Engineer: The target is Four helix bundle protein, from Bacteria.
Target sequence: MAVRKLESLDAWRVAQELAYQAYVLTLEQGLAKHFALIDQVRRASLSVPANIAEGYALGTTLQFLRCLKLALGSTVELKSHLAVLRRLPIRLDSDVNAVITLSDRVARMIIGLIRSLGCRPR
Starting nanobody, with residues numbered sequentially along the chain: QVQLVETGGGLVQPGGSLRLSCTASGFIFRFYLMTWYRQAPGKQRELVAVISSDGSDTNYTDSVRGRFTISRDNTKNMVYLQMNSLKPEDTAVYYCNVYDSNSWGQGTQVTVSS

Here is the predicted structure of the unmutated complex.
């Protein structure tokens, strides 16, 4: 990539924010006993920016595309877990809908990267 | 090679307006945050404004907040800076850049003088 610094890639910046907000959500006392859900949310959320970063570092368009598809999968998985979490009869201080909205933005960004890279001449 | 070409500078009276444009090439523009910087004579280059890749988030240095507006057009690979209520303190060479990058264009001179 002509621009080499990971920090310049906006999708990674926003994915990091998504991962942070999702992780902070799992620290809520209302979720303390929901171990399986907490684990799944944490794993999926951290995987999103990690896959973007890995693909960006590997240096080929095909490797980047593969990792972006994995990141997209983790983003959709995270949204699925958050949708379950939102329906639980528990009190939360955090705005789960805001985290879901951020996940939708990240998904759109990743889809945009995939489409742009799929159209590039090799 | 990242290439950035700034245009739209000029001489303007205090209180006036200018619109700067930046044409970007050599990279996939829609992937990246874009910025405007400025450098007054004898001073360090300073950040003026930042815009996210999809255009939904913007941020500004305090001295220009409310007067300057950054925008982008991802179909044309362009970044803009609308500058209103210009002050003599805004006199500088203005540069666009990819966020956290060392690739620079020649810039465009803005001079605010009566």
């Amino acid at each position: 990539m002509a621009v080499r610094k990971l920090e310049s890639l906006d999708a990674w910046r926003v994915a990091q924010e998504l991962a942070y907000q999702a992780y902070v959500l799992t620290l809520e006392q209302g979720l303390a006993k929901h171990f399986a859900l907490i684990d799944q949310v944490r794993r999926a959320s951290l995987s999103v920016p990690a896959n973007i970063a890995e693909g960006y570092a590997l240096g080929t368009t095909l490797q980047f595309l593969r990792c972006l598809k994995l990141a997209l999968g983790s983003t959709v998985e995270l949204k699925s877990h958050l949708a379950v979490l939102r329906r639980l009869p528990i009190r939360l201080d955090s705005d789960v809908n805001a985290v879901i909205t951020l996940s939708d933005r990240v998904a759109r960004m990743i889809i945009g990267l995939i489409r742009s890279l799929g159209c590039r001449p090799r | 090679q990242v290439q950035l070409v700034e245009t739209g500078g000029g001489l303007v009276q205090p209180g006036g307006s200018l619109r700067l444009s930046c044409t970007a090439s050599g990279f996939i523009f829609r992937f990246y945050l874009m910025t405007w910087y400025r450098q007054a004579p004898g001073k360090q280059r300073e950040l003026v404004a930042v815009i996210s890749s999809d255009g939904s988030d913007t941020n500004y240095t305090d001295s220009v907040r409310g007067r300057f507006t950054i925008s982008r057009d991802n179909t044309k690979n362009m970044v803009y800076l609308q500058m209103n209520s210009l002050k003599p303190e805004d006199t500088a060479v203005y540069y666009c850049n990819v966020y956290d990058s060392n690739s620079w264009g020649q810039g465009t001179q803005v001079t605010v003088s009566s």
Everything said here about structure and binding comes from computation; none of it has been measured in a laboratory.

Engineer: The first variant pairs phenylalanine 31 to leucine in CDR1 with aspartate 57 to serine in CDR2. Binder Phe31 packs against target Met1, Leu9, Leu113, Ser116 and Leu117, and its backbone hydrogen-bonds with the backbone of target Asp10. Binder Asp57 forms salt bridges with target Arg13 and Arg105. Could these swaps cost the binder some of its grip?

Analyst: Yes, the predicted grip loosens greatly, so the starting design remains the current lead. The model finds no dependable placement for either new residue. Serine's lack of charge probably hurts opposite two arginines, and leucine lacks the aromatic ring, but the two effects can't be separated.

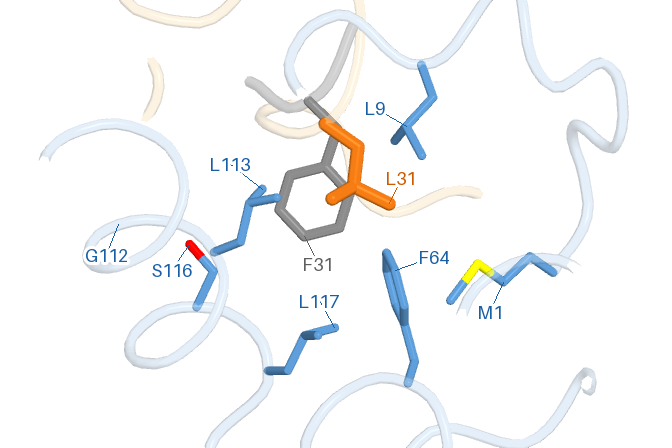
Phenylalanine 31 to leucine, with the old side chain in gray, the new one in orange and target residues including Met1, Leu9, Leu113 and Leu117 in blue. Each close-up shows one of several predicted models, with close polar atoms joined by dashes; the description keeps to bonds found in a majority of the models.

Engineer: Next come serine 56 to glutamine in CDR2 and aspartate 100 to methionine in CDR3. Binder Ser56 hydrogen-bonds to target Arg105. Binder Asp100 has a salt bridge with target Lys5 but sits close to target Glu7, which is also negative. Which direction does binding move?

Analyst: Upward, by prediction, and both swaps carry into the current lead. Gln56 now packs against Arg105, and Met100 packs against Lys5. Removing a negative charge from beside Glu7 may outweigh the lost salt bridge, though glutamine could also contribute.

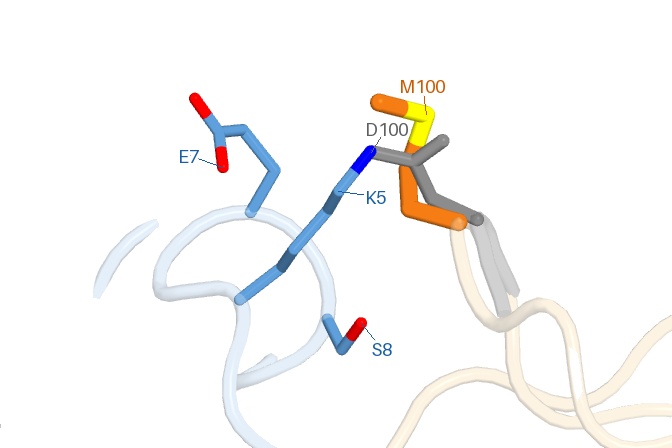
Aspartate 100 to methionine, with target Lys5, Glu7 and Ser8.

Engineer: This variant changes phenylalanine 31 to isoleucine and leucine 33 to methionine, both in CDR1. Phe31 still has the contacts described earlier, while binder Leu33 packs against target Asp10 and Arg13 on a helix. Would that disrupt binding to the target?

Analyst: Yes, severe disruption is predicted, and the current lead stands. Neither new side chain has a pose worth interpreting. Isoleucine is greasy but not aromatic, so losing the ring at 31 is a plausible cause; methionine 33 may share the blame.

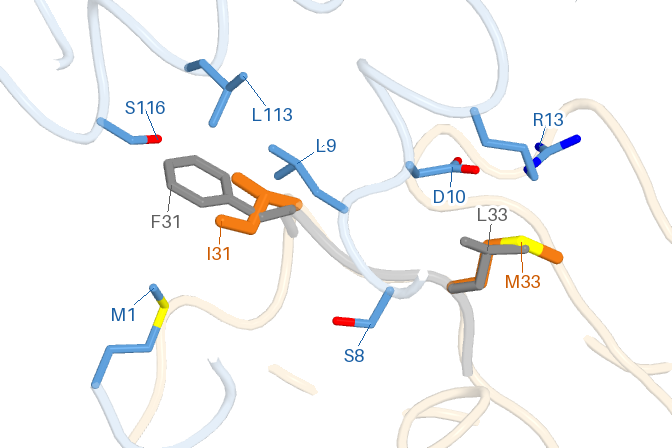
Phenylalanine 31 to isoleucine and leucine 33 to methionine, near target Leu9, Asp10, Arg13 and Leu113.

Engineer: Three CDR1 swaps now: phenylalanine 27 to proline, isoleucine 28 to histidine and arginine 30 to proline. On the binder, Phe27 packs against target Val3, Ile28 against target Arg120 and Arg30 against target Gly112. Could they cost the binder some of its grip?

Analyst: Yes, a large loss of grip is predicted, and none of the three is kept. The modelled loop has no trustworthy position on the target. Two prolines may restrict the backbone unfavorably, but the histidine came with them, so no single swap can be blamed.

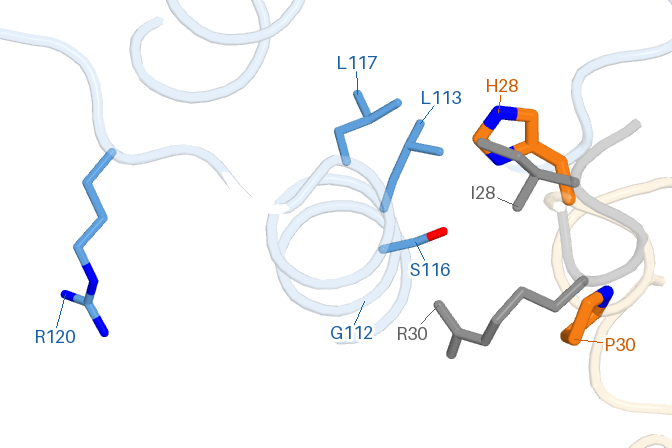
Isoleucine 28 to histidine and arginine 30 to proline, near target Gly112, Ser116, Leu117 and Arg120.

Engineer: Staying in CDR1, arginine 30 goes to lysine and leucine 33 to isoleucine. Arg30 rests on target Gly112, and Leu33 on target Asp10 and Arg13. Which direction does binding move?

Analyst: Upward, according to the predictions, so both swaps join the current lead. Lys30 hydrogen-bonds to target Ser116. Ile33 keeps its packing and gains a backbone-to-backbone hydrogen bond with target Ser8. The added polar contacts probably help, but their shares are unknown.

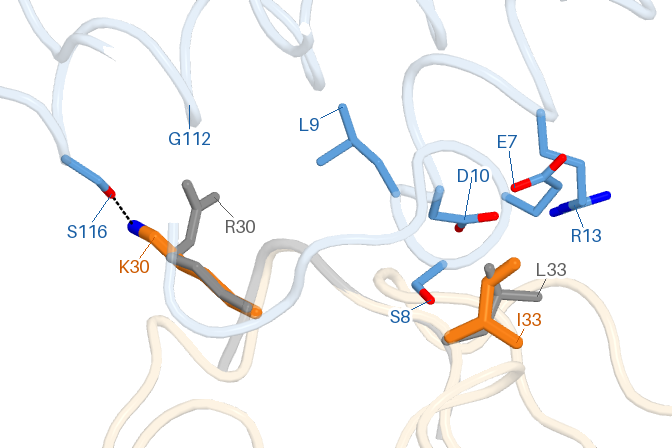
Arginine 30 to lysine and leucine 33 to isoleucine, with target Ser8, Asp10, Arg13, Gly112 and Ser116.

Engineer: Now tyrosine 32 to phenylalanine in CDR1, with serine 53 to asparagine in CDR2. Binder Tyr32 packs against target Val3, Ser8 and Leu9 and hydrogen-bonds to target Tyr56. Binder Ser53 packs against target Asp10 and hydrogen-bonds to it through both side chain and backbone. Would this disrupt binding?

Analyst: Yes, binding is predicted to be badly disrupted, leaving the current lead as it was. No new contacts can be read with confidence. Phenylalanine keeps the ring but loses the hydroxyl that reached Tyr56, a likely weakness; the bulkier asparagine may matter too.

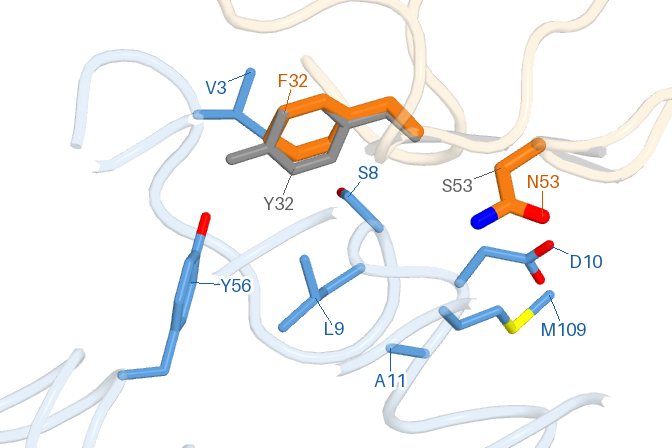
Tyrosine 32 to phenylalanine and serine 53 to asparagine, laid onto the earlier design's pose, near target Val3, Leu9, Asp10 and Tyr56.

Engineer: The next variant has serine 53 to threonine in CDR2 and methionine 100 to arginine in CDR3. Ser53 still holds target Asp10, and Met100 packs against target Lys5. Could the pair cost the binder some of its grip?

Analyst: Yes, the expected grip falls sharply, and neither swap is adopted. The model can't place the altered residues reliably. Arginine brings positive charge toward Lys5, so repulsion is a reasonable suspicion, although threonine's extra bulk could also contribute.

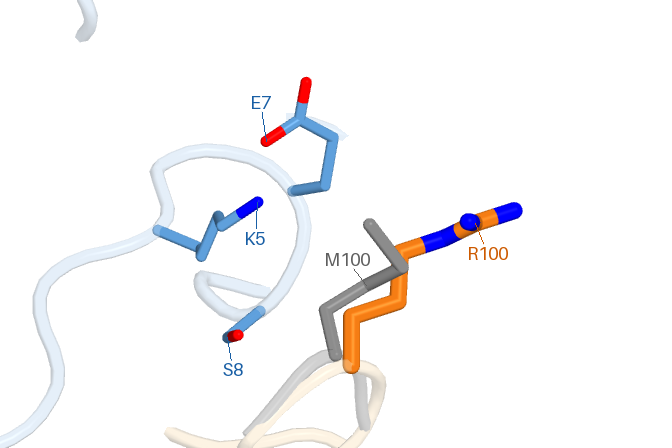
Methionine 100 to arginine, laid onto the earlier design's pose, with target Lys5, Glu7 and Ser8.

Engineer: Here tyrosine 32 becomes leucine and aspartate 57 becomes glutamate. Tyr32 has its packing and its hydrogen bond to target Tyr56; Asp57 has its salt bridges with target Arg13 and Arg105. Which direction does binding move?

Analyst: Downward, in the model's ranking, though not as steeply as in the other setbacks so far. The current lead holds. Glu57 keeps both salt bridges. Leu32 still packs against Ser8 and Leu9 but loses Val3 and the hydrogen bond to Tyr56. Nearby, binder Phe27 moves from Val3 to Leu117 and Arg120, while binder Phe31 gives up Met1 and Leu9 and gains Gly112. Leucine's missing ring and hydroxyl are the likelier problem.

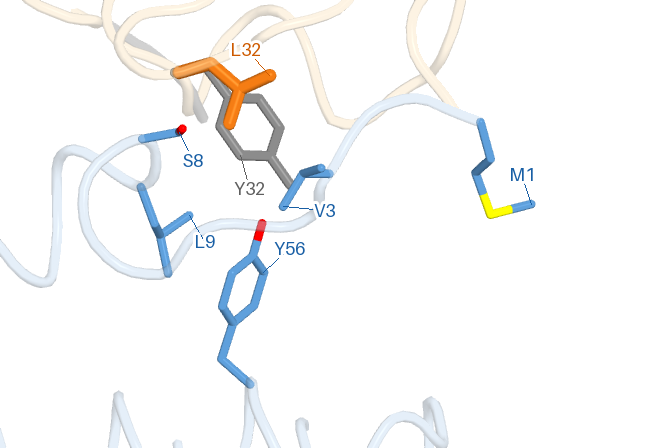
Tyrosine 32 to leucine, with target Met1, Val3, Ser8, Leu9 and Tyr56.

Engineer: In CDR3, tyrosine 99 goes to arginine and serine 101 to glycine. Tyr99 hydrogen-bonds to target Ser8 through its backbone, while Ser101 has no lasting contact with the target. Would these swaps disrupt binding?

Analyst: Yes, heavy disruption is predicted, and the lead keeps its tyrosine and serine. Arg99 only grazes target Ser8 and Arg13, and Gly101 remains without a steady partner. Elsewhere, Phe27 loses Val3, Phe31 loses Met1 and Ile33 loses its backbone bond with Ser8. Placing arginine near Arg13 is probably unfavorable because both are positive.

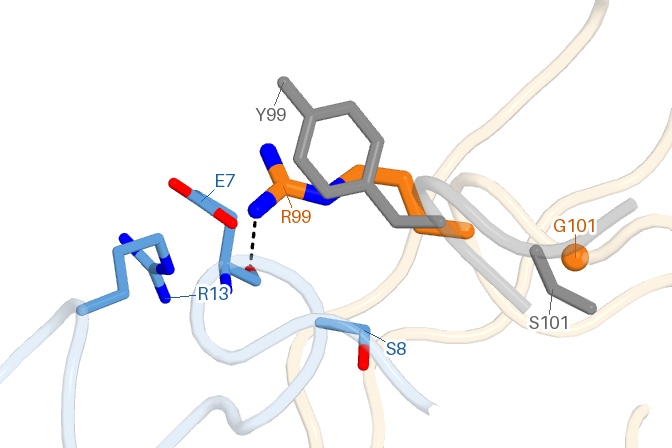
Tyrosine 99 to arginine and serine 101 to glycine, with target Glu7, Ser8 and Arg13.

Engineer: Three neighbors in CDR1 change together: phenylalanine 31 to aspartate, tyrosine 32 to arginine and isoleucine 33 to serine. Phe31 and Tyr32 have their established packing, and Ile33 has target Asp10 and Arg13 plus the backbone bond with Ser8. Could this cost the binder some of its grip?

Analyst: Yes, much of the grip is predicted to go, and the trio is dropped. There is no believable arrangement of the new residues to describe. Charged and polar side chains probably make poor replacements beside nonpolar residues such as target Leu9 and Leu113.

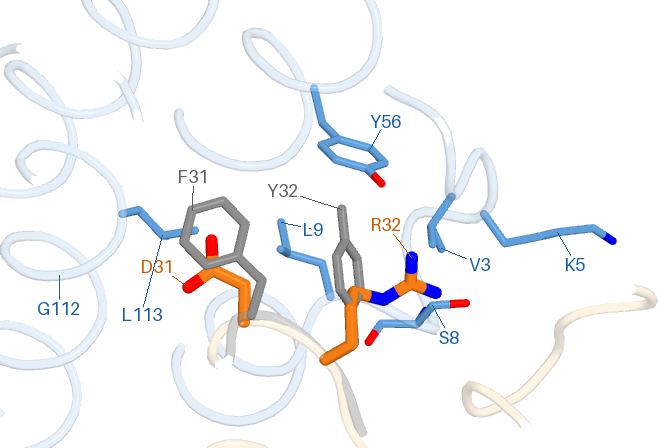
Phenylalanine 31 to aspartate and tyrosine 32 to arginine, laid onto the earlier design's pose, near target Val3, Leu9, Tyr56 and Leu113.

Engineer: Two CDR2 acids are replaced: aspartate 54 to glycine and aspartate 57 to leucine. Asp54 forms a salt bridge with target Arg105 but lies near the like-charged target Asp10. Asp57 pairs with target Arg13 and Arg105. Which direction does binding move?

Analyst: Steeply downward, by prediction, so both acids stay in the current lead. The replacements have no reliable modelled contacts. Together they remove the negative charges facing the two arginines, which plausibly explains the drop.

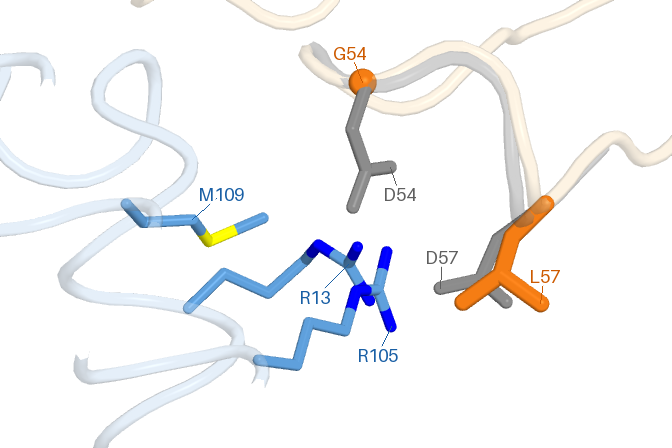
Aspartate 54 to glycine and aspartate 57 to leucine, laid onto the earlier design's pose, with target Arg13, Arg105 and Met109.

Engineer: Another triple: glutamine 56 to arginine, aspartate 57 to tryptophan and methionine 100 to asparagine. Gln56 packs against target Arg105, Asp57 has its paired salt bridges, and Met100 rests on target Lys5. Would the set disrupt binding?

Analyst: Yes, profoundly, as far as the predictions go, and the lead is unaltered. The model offers no firm pose for any of the three. Adding a positive charge near Arg105 while removing a negative one is likely unfavorable, but asparagine's part is unresolved.

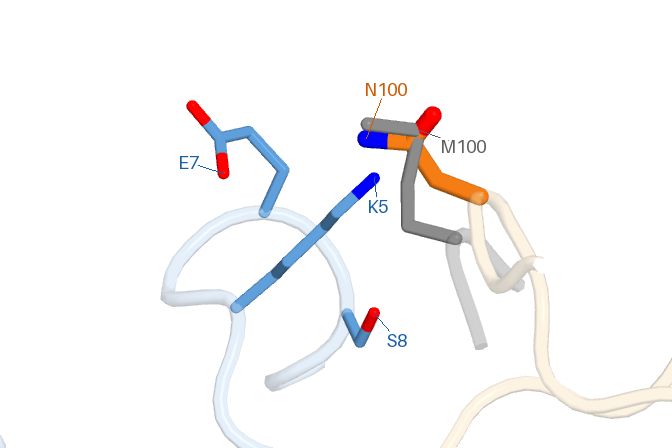
Methionine 100 to asparagine, with target Lys5, Glu7 and Ser8.

Engineer: Isoleucine 33 returns to leucine, and aspartate 54 also becomes leucine. Ile33 packs against target Asp10 and Arg13 and shares a backbone bond with Ser8; Asp54 has its salt bridge with target Arg105. Could this cost the binder some of its grip?

Analyst: Yes, the predicted grip loosens, plainly but not drastically, and the lead keeps Ile33 and Asp54. Leu33 retains its packing but not the backbone bond. Leu54 has no steady partner, Asp57 loses its link to Arg13, and Met100 shifts from Lys5 to Glu7. An uncharged leucine can't replace Asp54's salt bridge, a likely part of the loss.

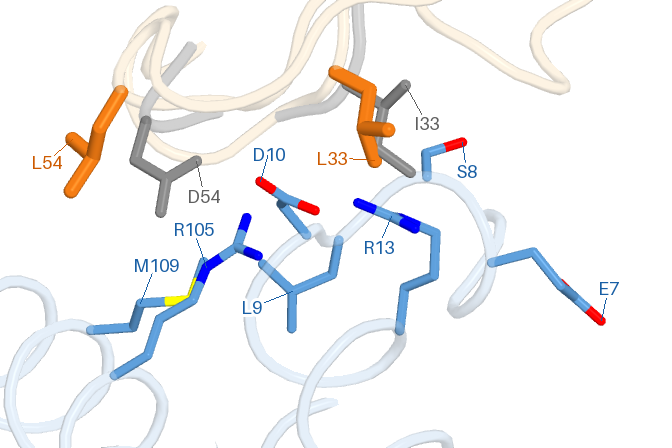
Isoleucine 33 to leucine and aspartate 54 to leucine, near target Ser8, Asp10, Arg13 and Arg105.

Engineer: Two CDR1 aromatics become acids: phenylalanine 27 to aspartate and tyrosine 32 to aspartate. Phe27 packs against target Val3, which Tyr32 also touches alongside Ser8, Leu9 and Tyr56. Which direction does binding move?

Analyst: Far downward in the predictions, and the current lead retains both aromatics. Neither aspartate settles into a credible pose. Small, charged side chains are probably poor company for Val3 and Leu9.

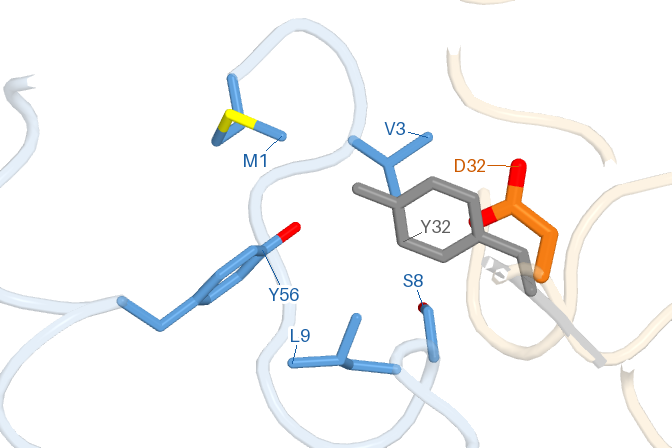
Tyrosine 32 to aspartate, laid onto the earlier design's pose, with target Val3, Ser8, Leu9 and Tyr56.

Engineer: Phenylalanine 31 goes to serine, with tyrosine 99 to glutamate. Phe31 has its nonpolar surroundings and backbone bond with target Asp10; Tyr99 has its backbone bond to target Ser8. Would this disrupt binding?

Analyst: Yes, major disruption is predicted, and the swaps go no further. The new contacts can't be resolved. Serine is too small and polar to replace phenylalanine's packing, a probable cause, though glutamate 99 may add to it.

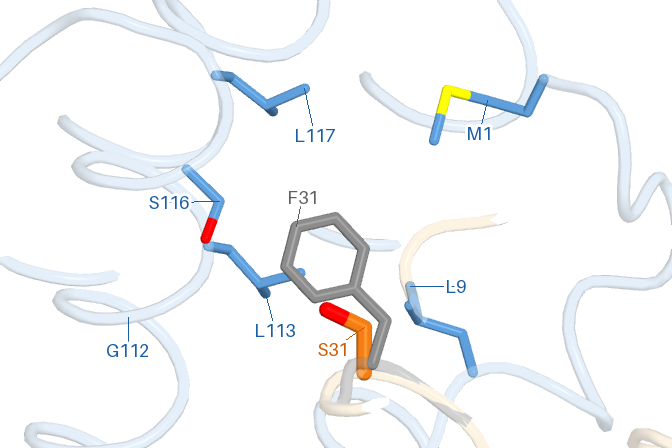
Phenylalanine 31 to serine, laid onto the earlier design's pose, near target Met1, Leu9, Leu113 and Leu117.

Engineer: Now isoleucine 28 to proline, lysine 30 to arginine and glutamine 56 to serine. Ile28 only brushes target Leu117, Lys30 hydrogen-bonds to target Ser116, and Gln56 packs against target Arg105. Could these swaps cost the binder some of its grip?

Analyst: No, the grip is predicted to tighten, and all three enter the current lead. Pro28 has no steady contact, Arg30 lightly meets Gly112 and Ser116, and Ser56 hydrogen-bonds to Arg105. Phe31 gains Gly112 but gives up Met1, Leu9 and Leu117. These contacts don't explain the improvement.

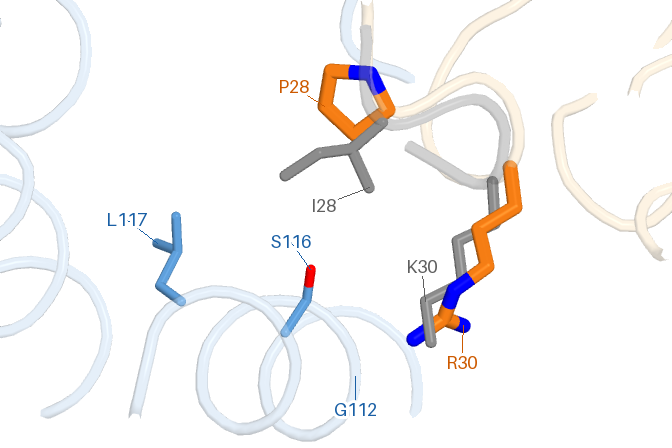
Isoleucine 28 to proline and lysine 30 to arginine, with target Gly112, Ser116 and Leu117.

Engineer: On that lead, tyrosine 32 goes to isoleucine, serine 56 to lysine and aspartate 57 to proline. Tyr32 has its packing and bond to target Tyr56, Ser56 its hydrogen bond to target Arg105, and Asp57 its salt bridges with Arg13 and Arg105. Which direction does binding move?

Analyst: Sharply downward, by prediction, and all three swaps are left out. No usable contacts emerge for them. Lysine adds positive charge near Arg105 while proline removes Asp57's negative charge, a likely electrostatic penalty; losing tyrosine may compound it.

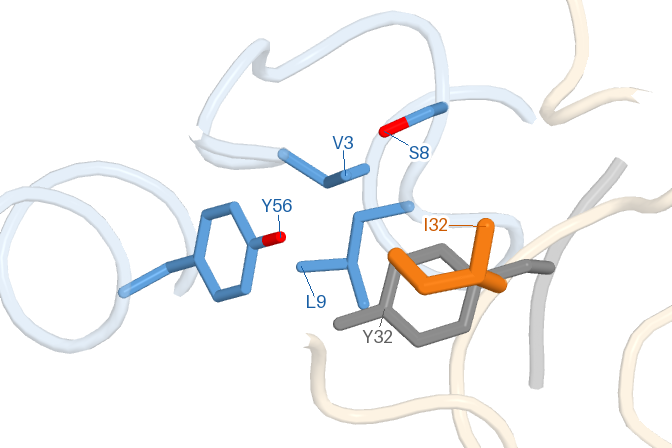
Tyrosine 32 to isoleucine, with target Val3, Ser8, Leu9 and Tyr56.

Engineer: Then aspartate 57 to tyrosine and methionine 100 to valine. Asp57 still bridges to target Arg13 and Arg105, and Met100 packs against target Lys5. Would this pair disrupt binding?

Analyst: Yes, binding is predicted to suffer badly, so the lead is unchanged. Neither replacement has a secure modelled position. Tyrosine lacks the charge to pair with the arginines, and valine is shorter than methionine; either could contribute.

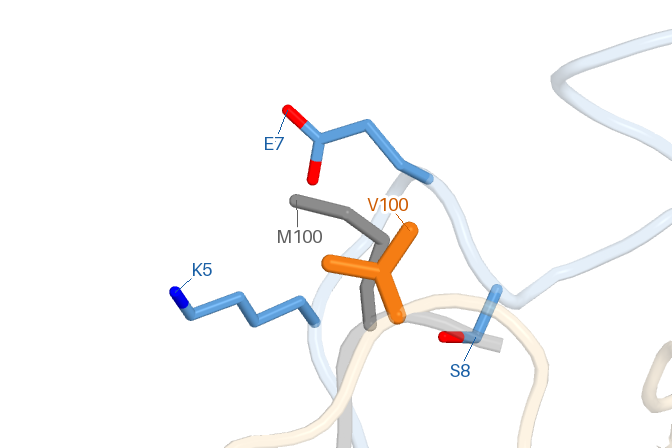
Methionine 100 to valine, with target Lys5, Glu7 and Ser8.

Engineer: Which design comes out best overall?

Analyst: The lead carrying Pro28, Ile33 and Met100, its only differences from the starting design. Positions 30 and 56 are back to arginine and serine. It is predicted to bind far better than the start, with a confidently modelled interface.
Best design: QVQLVETGGGLVQPGGSLRLSCTASGFPFRFYIMTWYRQAPGKQRELVAVISSDGSDTNYTDSVRGRFTISRDNTKNMVYLQMNSLKPEDTAVYYCNVYMSNSWGQGTQVTVSS

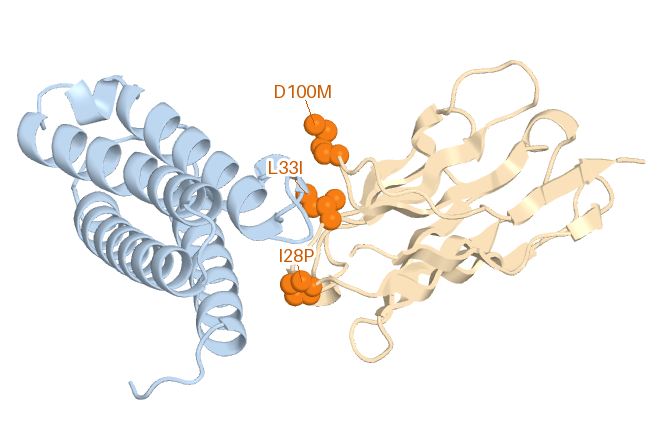
The whole complex, with the target in pale blue, the binder in pale orange and side chains that differ from the start as orange spheres.

Engineer: What does this target want from a binder?

Analyst: The predictions favor aromatic residues in CDR1. Phe31 suits the nonpolar patch around target Leu113, and Tyr32 combines packing on Val3 and Leu9 with a hydrogen bond to Tyr56. Every replacement tried at either position ranks lower, always alongside other swaps. Phe27 also packs on Val3, and its proline and aspartate variants fare poorly. Position 33 favors isoleucine, which packs on Asp10 and Arg13 and bonds to Ser8 through its backbone.

In CDR2, keep acids at 54 and 57 to face target Arg105 and Arg13. Glutamate 57 preserves the salt bridges, but its effect is never isolated. Small Ser53 suits Asp10. Position 56 accepts serine or glutamine in successful designs, while arginine and lysine appear only in poor ones.

In CDR3, Met100 is favored beside Lys5 and Glu7 over the aspartate, arginine, asparagine and valine tried there, and Tyr99 is best kept. Proline at 28 is compatible with the best design, though its own benefit is unproven. Above all, avoid polar replacements for the CDR1 aromatics, loss of the CDR2 acids and extra positive charge near the target's arginines. Because every variant combines swaps, these remain leanings rather than rules.